Student: How can a minibinder cover a surface that mixes greasy side chains, charges and backbone groups, all in competition with water? The target is a PqqD family protein from Sphingomonadales.

Target sequence: MTIESECTIRKSENFVETVVDEELVLMHIVDGRFYALKDTGRHAWKLLDEHARFGDLVEAVCGDYDVSEKTCREELGRLFDDLRERTLVSIDC

Starting binder, 85 residues: EKPEFSLDIYEISKQFNKEVLKSFLKLLKKLIKESKKNGKEFDEKELEKKFKDLFIDVFGDADDEEYKFFYKVFIKFFDKLLKKQ

Tutor: It has to repay each lost interaction with water. The structures here are modelled, and the binding effects estimated from them have not been tested experimentally.

Student: What does the first step, E11N+F16H+F70Y, do?

Tutor: Predicted binding stays about the same. Neither version docks convincingly, so these loop and helix 3 replacements offer no contacts to compare. The start remains the reference, our best design so far.

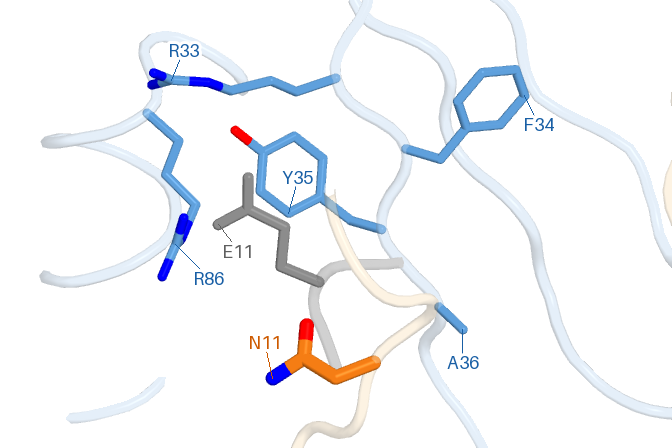
E11N near target Arg33, Tyr35 and Arg86, with the old side chain gray, the new one orange and target residues blue. These views use one predicted model apiece and draw its polar contacts as dashes; the description keeps to bonds found in a majority of the models.

Student: And F16K+V73W?

Tutor: The modelled interaction gets weaker. The loop gains a charge and helix 3 a bulky ring, but without a reliable placement the cause is unclear.

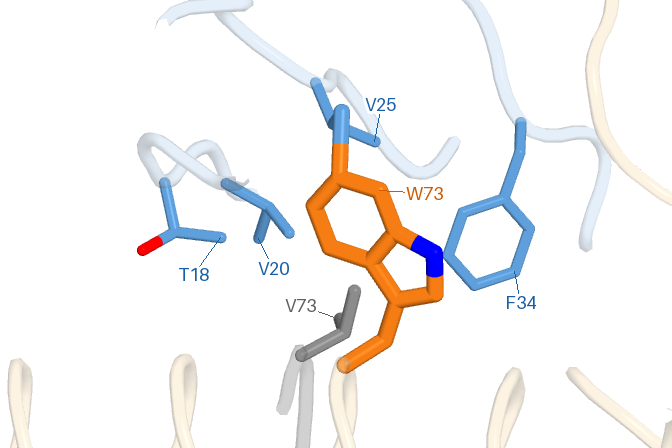
V73W near target Thr18, Val20 and Val25.

Student: What about Y10E?

Tutor: It is predicted to strengthen binding and becomes the reference. The binder now docks convincingly, with loop residue Glu10 hydrogen-bonded to target Ala36. That bond joins two backbones, so it doesn't explain the preference for glutamate over tyrosine.

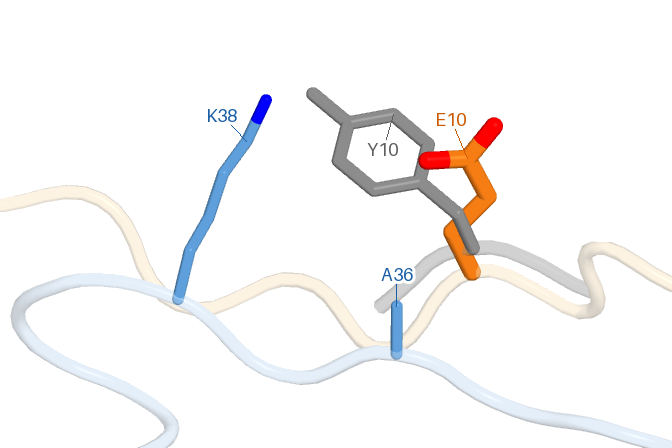
Y10E beside target Ala36 and Lys38.

Student: L25F, in helix 1?

Tutor: Predicted binding weakens. Leu25 rests against target Met27, and with phenylalanine the docking becomes uncertain. The ring may fit poorly among its present neighbours.

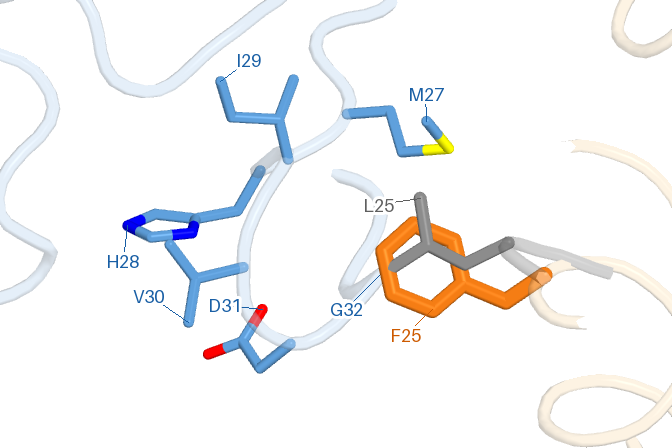
L25F near target Met27 through Gly32.

Student: How does E4K+E11D+F70M fare?

Tutor: The modelled interaction gets weaker. Lys4 keeps the backbone hydrogen bond to target Thr40. The shorter Asp11 retains a salt bridge to target Arg33 but stops packing against it, and Met70 gives up contact with target Phe34. Binder Ser13 and Phe24 also leave Phe34. No single replacement can be blamed.

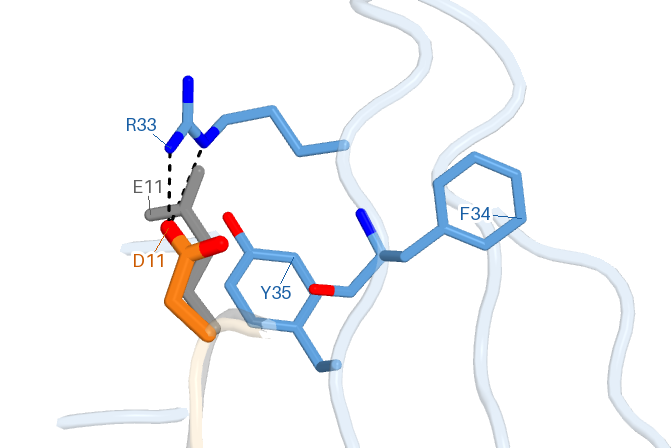
E11D beside target Arg33 and Tyr35.

Student: I12L+F74K?

Tutor: Predicted binding weakens greatly, leaving no dependable placement. In the reference, Ile12 lies along target Phe34 to Ala36, while Phe74 has no lasting target contact. Lysine might disturb the binder's own helix packing, though the replacements aren't separated here.

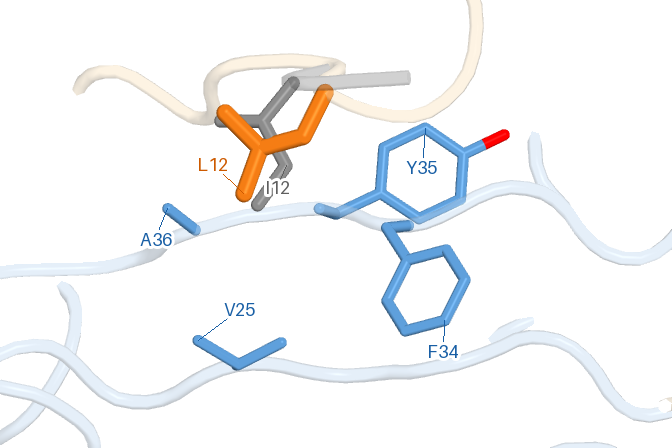
I12L near target Phe34, Tyr35 and Ala36.

Student: What does S13T do?

Tutor: It is expected to weaken binding. Loop residue Thr13 still contacts target Phe34, but loses serine's backbone-to-backbone bond there and its packing against target Arg33. The added branch may shift the loop.

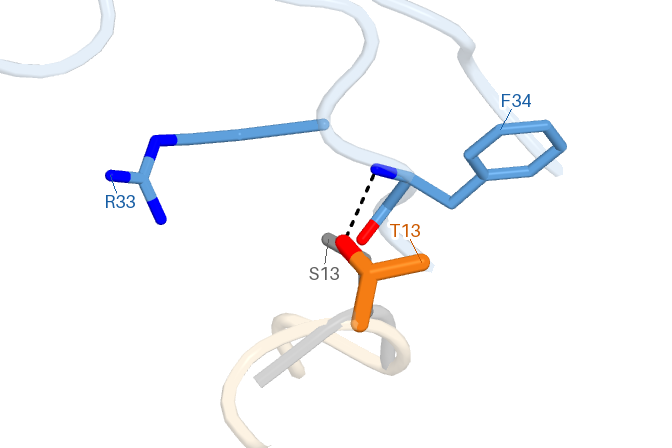
S13T beside target Arg33 and Phe34.

Student: And I12L+K18E+K84R?

Tutor: The modelled interaction gets stronger, and all three carry forward. Leu12 keeps the backbone bond to target Phe34, Glu18 in helix 1 grazes target Arg33, and Arg84 loses lysine's faint contacts. Binder Glu11 gains a salt bridge to target Arg86. Credit can't be divided, but Leu12 is tolerated here, casting suspicion on F74K earlier.

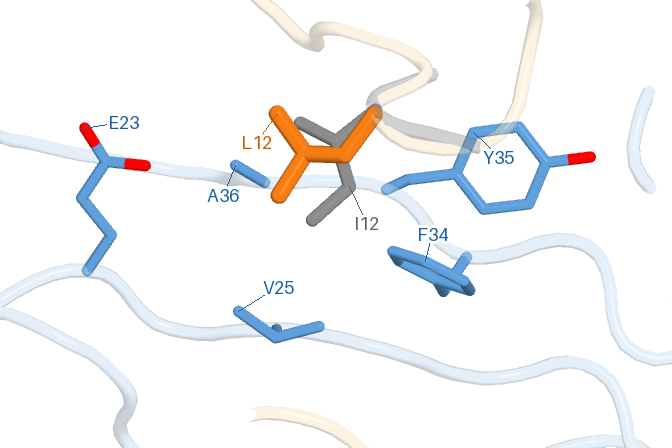
I12L near target Val25, Phe34 and Ala36.

Student: P3V+E18W+L21Y?

Tutor: Predicted binding falls sharply, and the docking becomes unreliable. In the reference, Pro3 touches target Tyr65, while Glu18 and Leu21 sit by target Arg33. Two larger rings on helix 1 might crowd that spot.

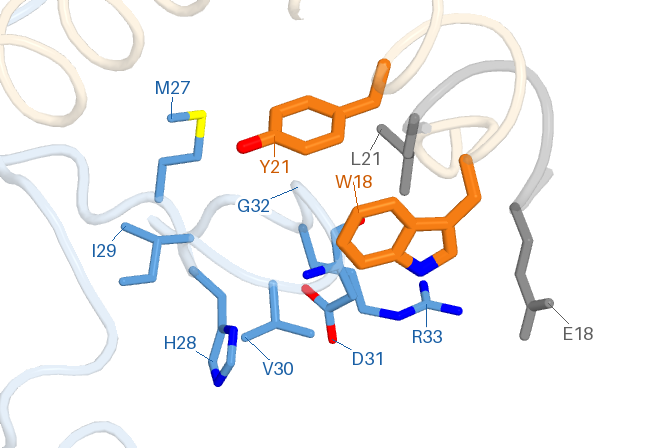
E18W and L21Y near target Met27 through Arg33, with the variant laid onto the earlier design's pose.

Student: What about P3A+F70S?

Tutor: The modelled interaction gets much weaker. Ala3 loses target Tyr65 and Ser70 loses target Phe34, while binder Glu11 parts from target Arg86. Stripping away hydrophobic surface plausibly loosens the fit.

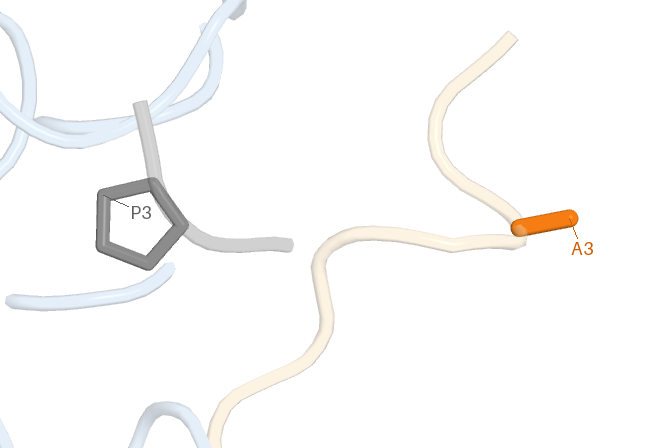
P3A, with the old binder laid onto the new pose and no target residue close enough to draw.

Student: L7F?

Tutor: It is predicted to weaken binding greatly. Loop residue Leu7 fits among target Thr40, Glu75 and Leu76, whereas the variant finds no convincing placement. That space between helices seems too tight for a rigid ring.

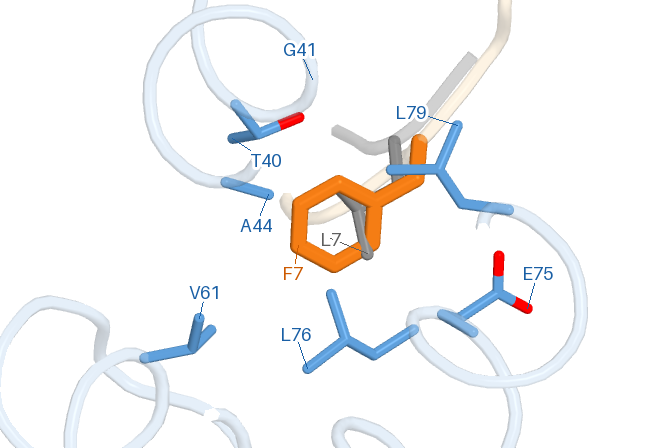
L7F among target Thr40, Glu75 and Leu76.

Student: How about F5N+L25F?

Tutor: Computed binding is essentially unchanged, so the reference stays. Asn5 loses phenylalanine's contacts around target Tyr65 and Cys72, while Phe25 extends leucine's reach to target Ile29 and Asp31. The effects could cancel, or both could be small.

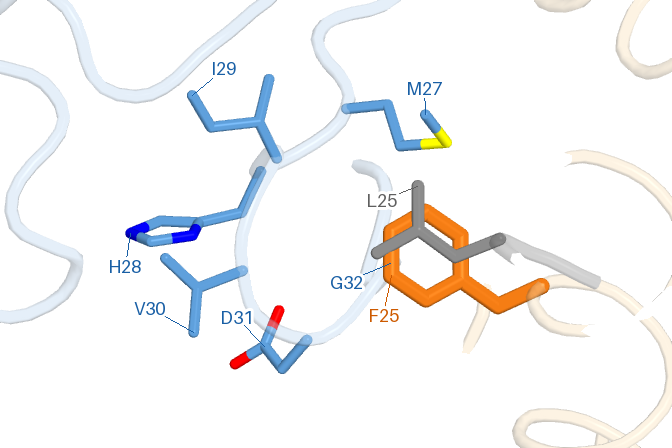
L25F beside target Met27, Ile29 and Asp31.

Student: And F24M+L25F+F69Y?

Tutor: The modelled interaction strengthens, making this the reference. Position 24 switches from target Met27 to Phe34, Phe25 covers target Met27, Ile29, Asp31 and Gly32, and Tyr69 keeps the contact with target Val20. Flexible methionine may make room for the ring that fared poorly alone, but this step doesn't isolate that effect.

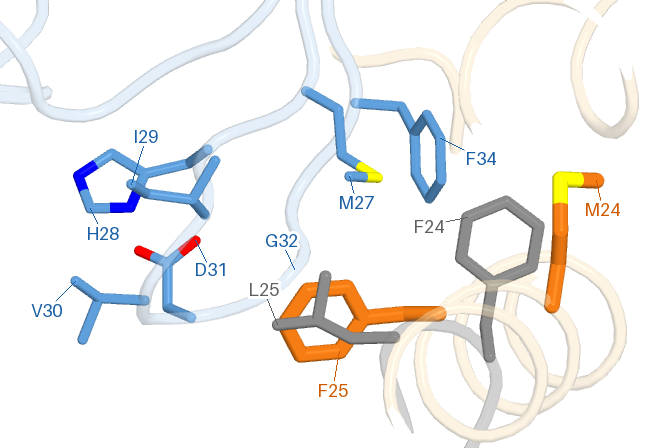
L25F and F24M near target Met27, Ile29 and Phe34.

Student: F77Y, in helix 3?

Tutor: Expected binding is far weaker, with no trustworthy docking. Phe77 lies across target strand residues including Val16, Val25, Met27 and Phe34. An added hydroxyl probably lacks room or a hydrogen-bond partner on that largely nonpolar patch.

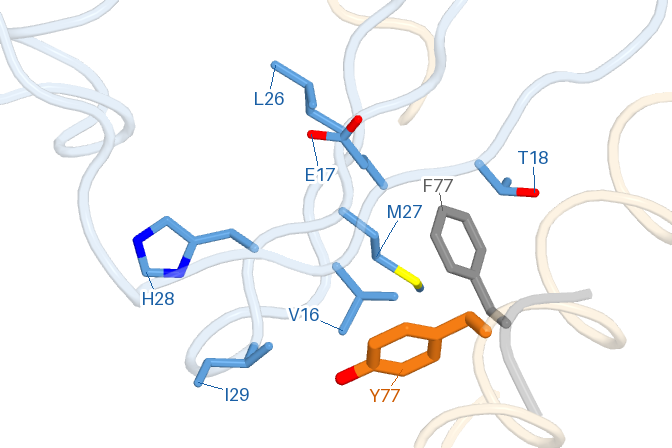
F77Y near target Val16, Thr18 and Met27.

Student: What does L12R do?

Tutor: It weakens the modelled interaction. Arg12 keeps the backbone bond to target Phe34 and adds a salt bridge to target Glu23, but leaves target Tyr35. Binder Phe77 also loses Phe34. The new charge pair apparently doesn't repay the disturbed packing.

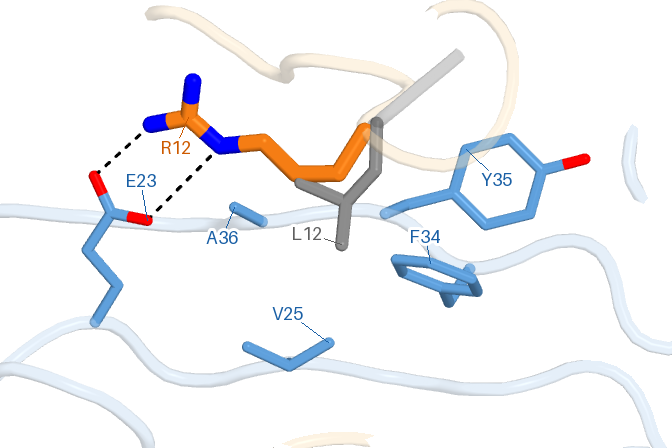
L12R near target Glu23, Phe34 and Tyr35.

Student: And F5N alone?

Tutor: Predicted binding holds level, and the reference keeps Phe5. Its ring touches target Thr40, Tyr65, Cys72 and their neighbours, while asparagine makes no lasting contact. The contacts don't explain why losing them costs so little.

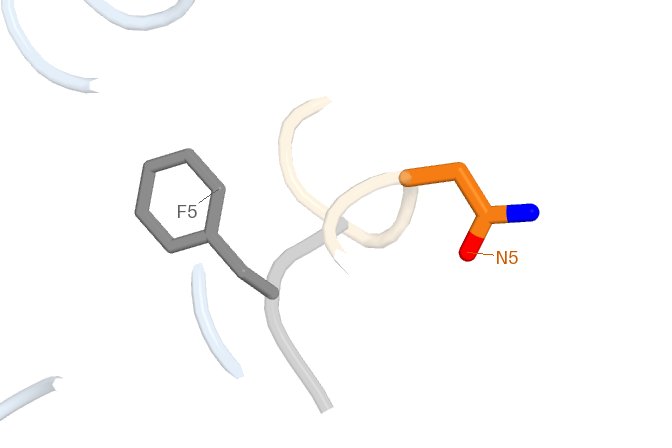
F5N, with the old binder laid onto the new pose and no target residue near enough to show.

Student: I9V+L21I+Y69R?

Tutor: The modelled interaction gets much weaker. The smaller Val9 loses target Leu79, Ile21 still touches target Phe34, and Arg69 trades packing against target Val20 for a salt bridge to Glu23. Binder Met24 also leaves Phe34. Lost hydrophobic contact may matter, though no replacement is singled out.

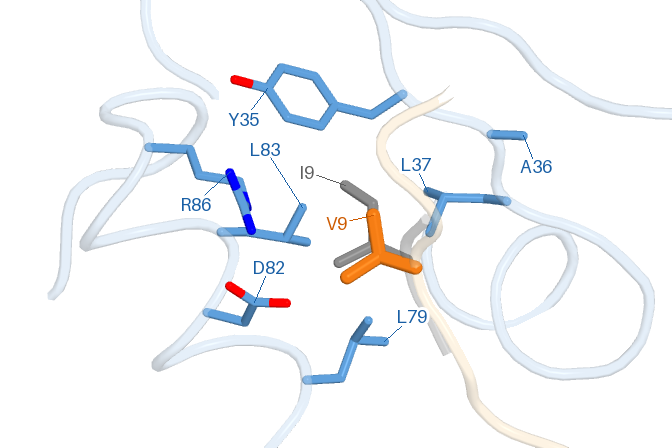
I9V among target Tyr35, Leu37, Leu79 and Leu83.

Student: What about E11A?

Tutor: Computed binding barely moves, so Glu11 stays. Alanine gives up salt bridges to target Arg33 and Arg86 but still touches target Tyr35. Those bridges perhaps only just repay the cost of taking charges out of water.

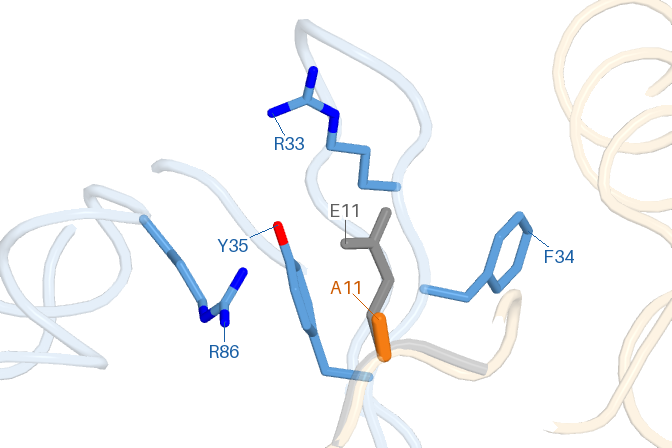
E11A near target Arg33, Tyr35 and Arg86.

Student: And E10I+F77L?

Tutor: The pair is predicted to strengthen binding, and both are kept. Ile10 preserves the backbone bond to target Ala36 and adds packing against target Lys38. Leu77 holds most of phenylalanine's patch but releases target Val25 and Leu26, while binder Val73 picks up Val25. Either nonpolar replacement could be responsible.

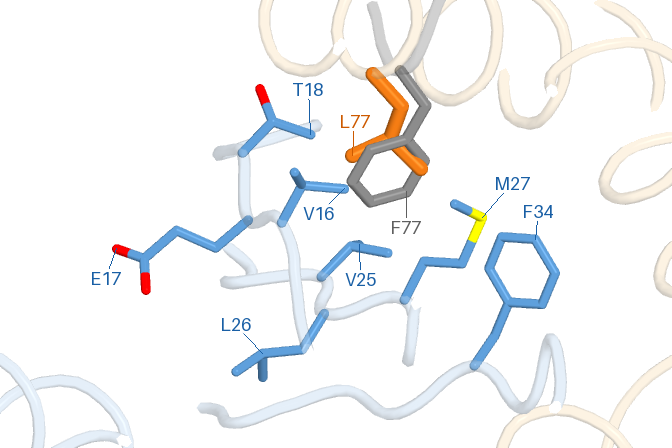
F77L near target Val16, Met27 and Phe34.

Student: Which design comes out best overall?

Tutor: This one, with far stronger predicted binding than the start. It carries Y10I+I12L+K18E+F24M+L25F+F69Y+F77L+K84R.

Final binder: EKPEFSLDIIELSKQFNEEVLKSMFKLLKKLIKESKKNGKEFDEKELEKKFKDLFIDVFGDADDEEYKYFYKVFIKLFDKLLKRQ

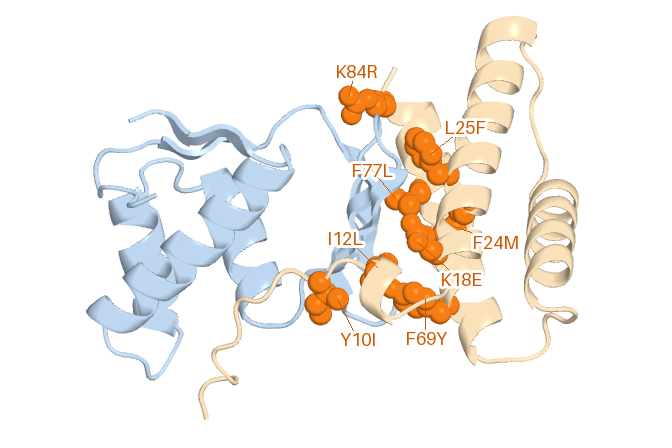
The whole final complex, with the target pale blue, the binder pale orange and side chains that differ from the start as orange spheres.

Student: So what does this target want from a binder?

Tutor: The predictions favor a loop running along the target's strand, with binder positions 10 and 12 bonding backbone to backbone with target Ala36 and Phe34. Aliphatic side chains suit that loop: Leu7 and Ile9 against the target's helices, Ile10 and Leu12 along the strand. Position 13 prefers serine to threonine.

They also favor nonpolar cover for target Met27 and Phe34, supplied by binder Leu21, Met24, Phe25 and Leu77, with Tyr69 and Val73 over target Val20. Phe25 appears to depend on its neighbours, while the Phe5 ring and Glu11 salt bridges each look dispensable.

The models argue against phenylalanine at 7, tyrosine at 77 and arginine at 12. From combined replacements only, they also caution against removing the rings at 70 and 74, adding bulk at 18 and 21, or shrinking Ile9 while putting a charge at 69.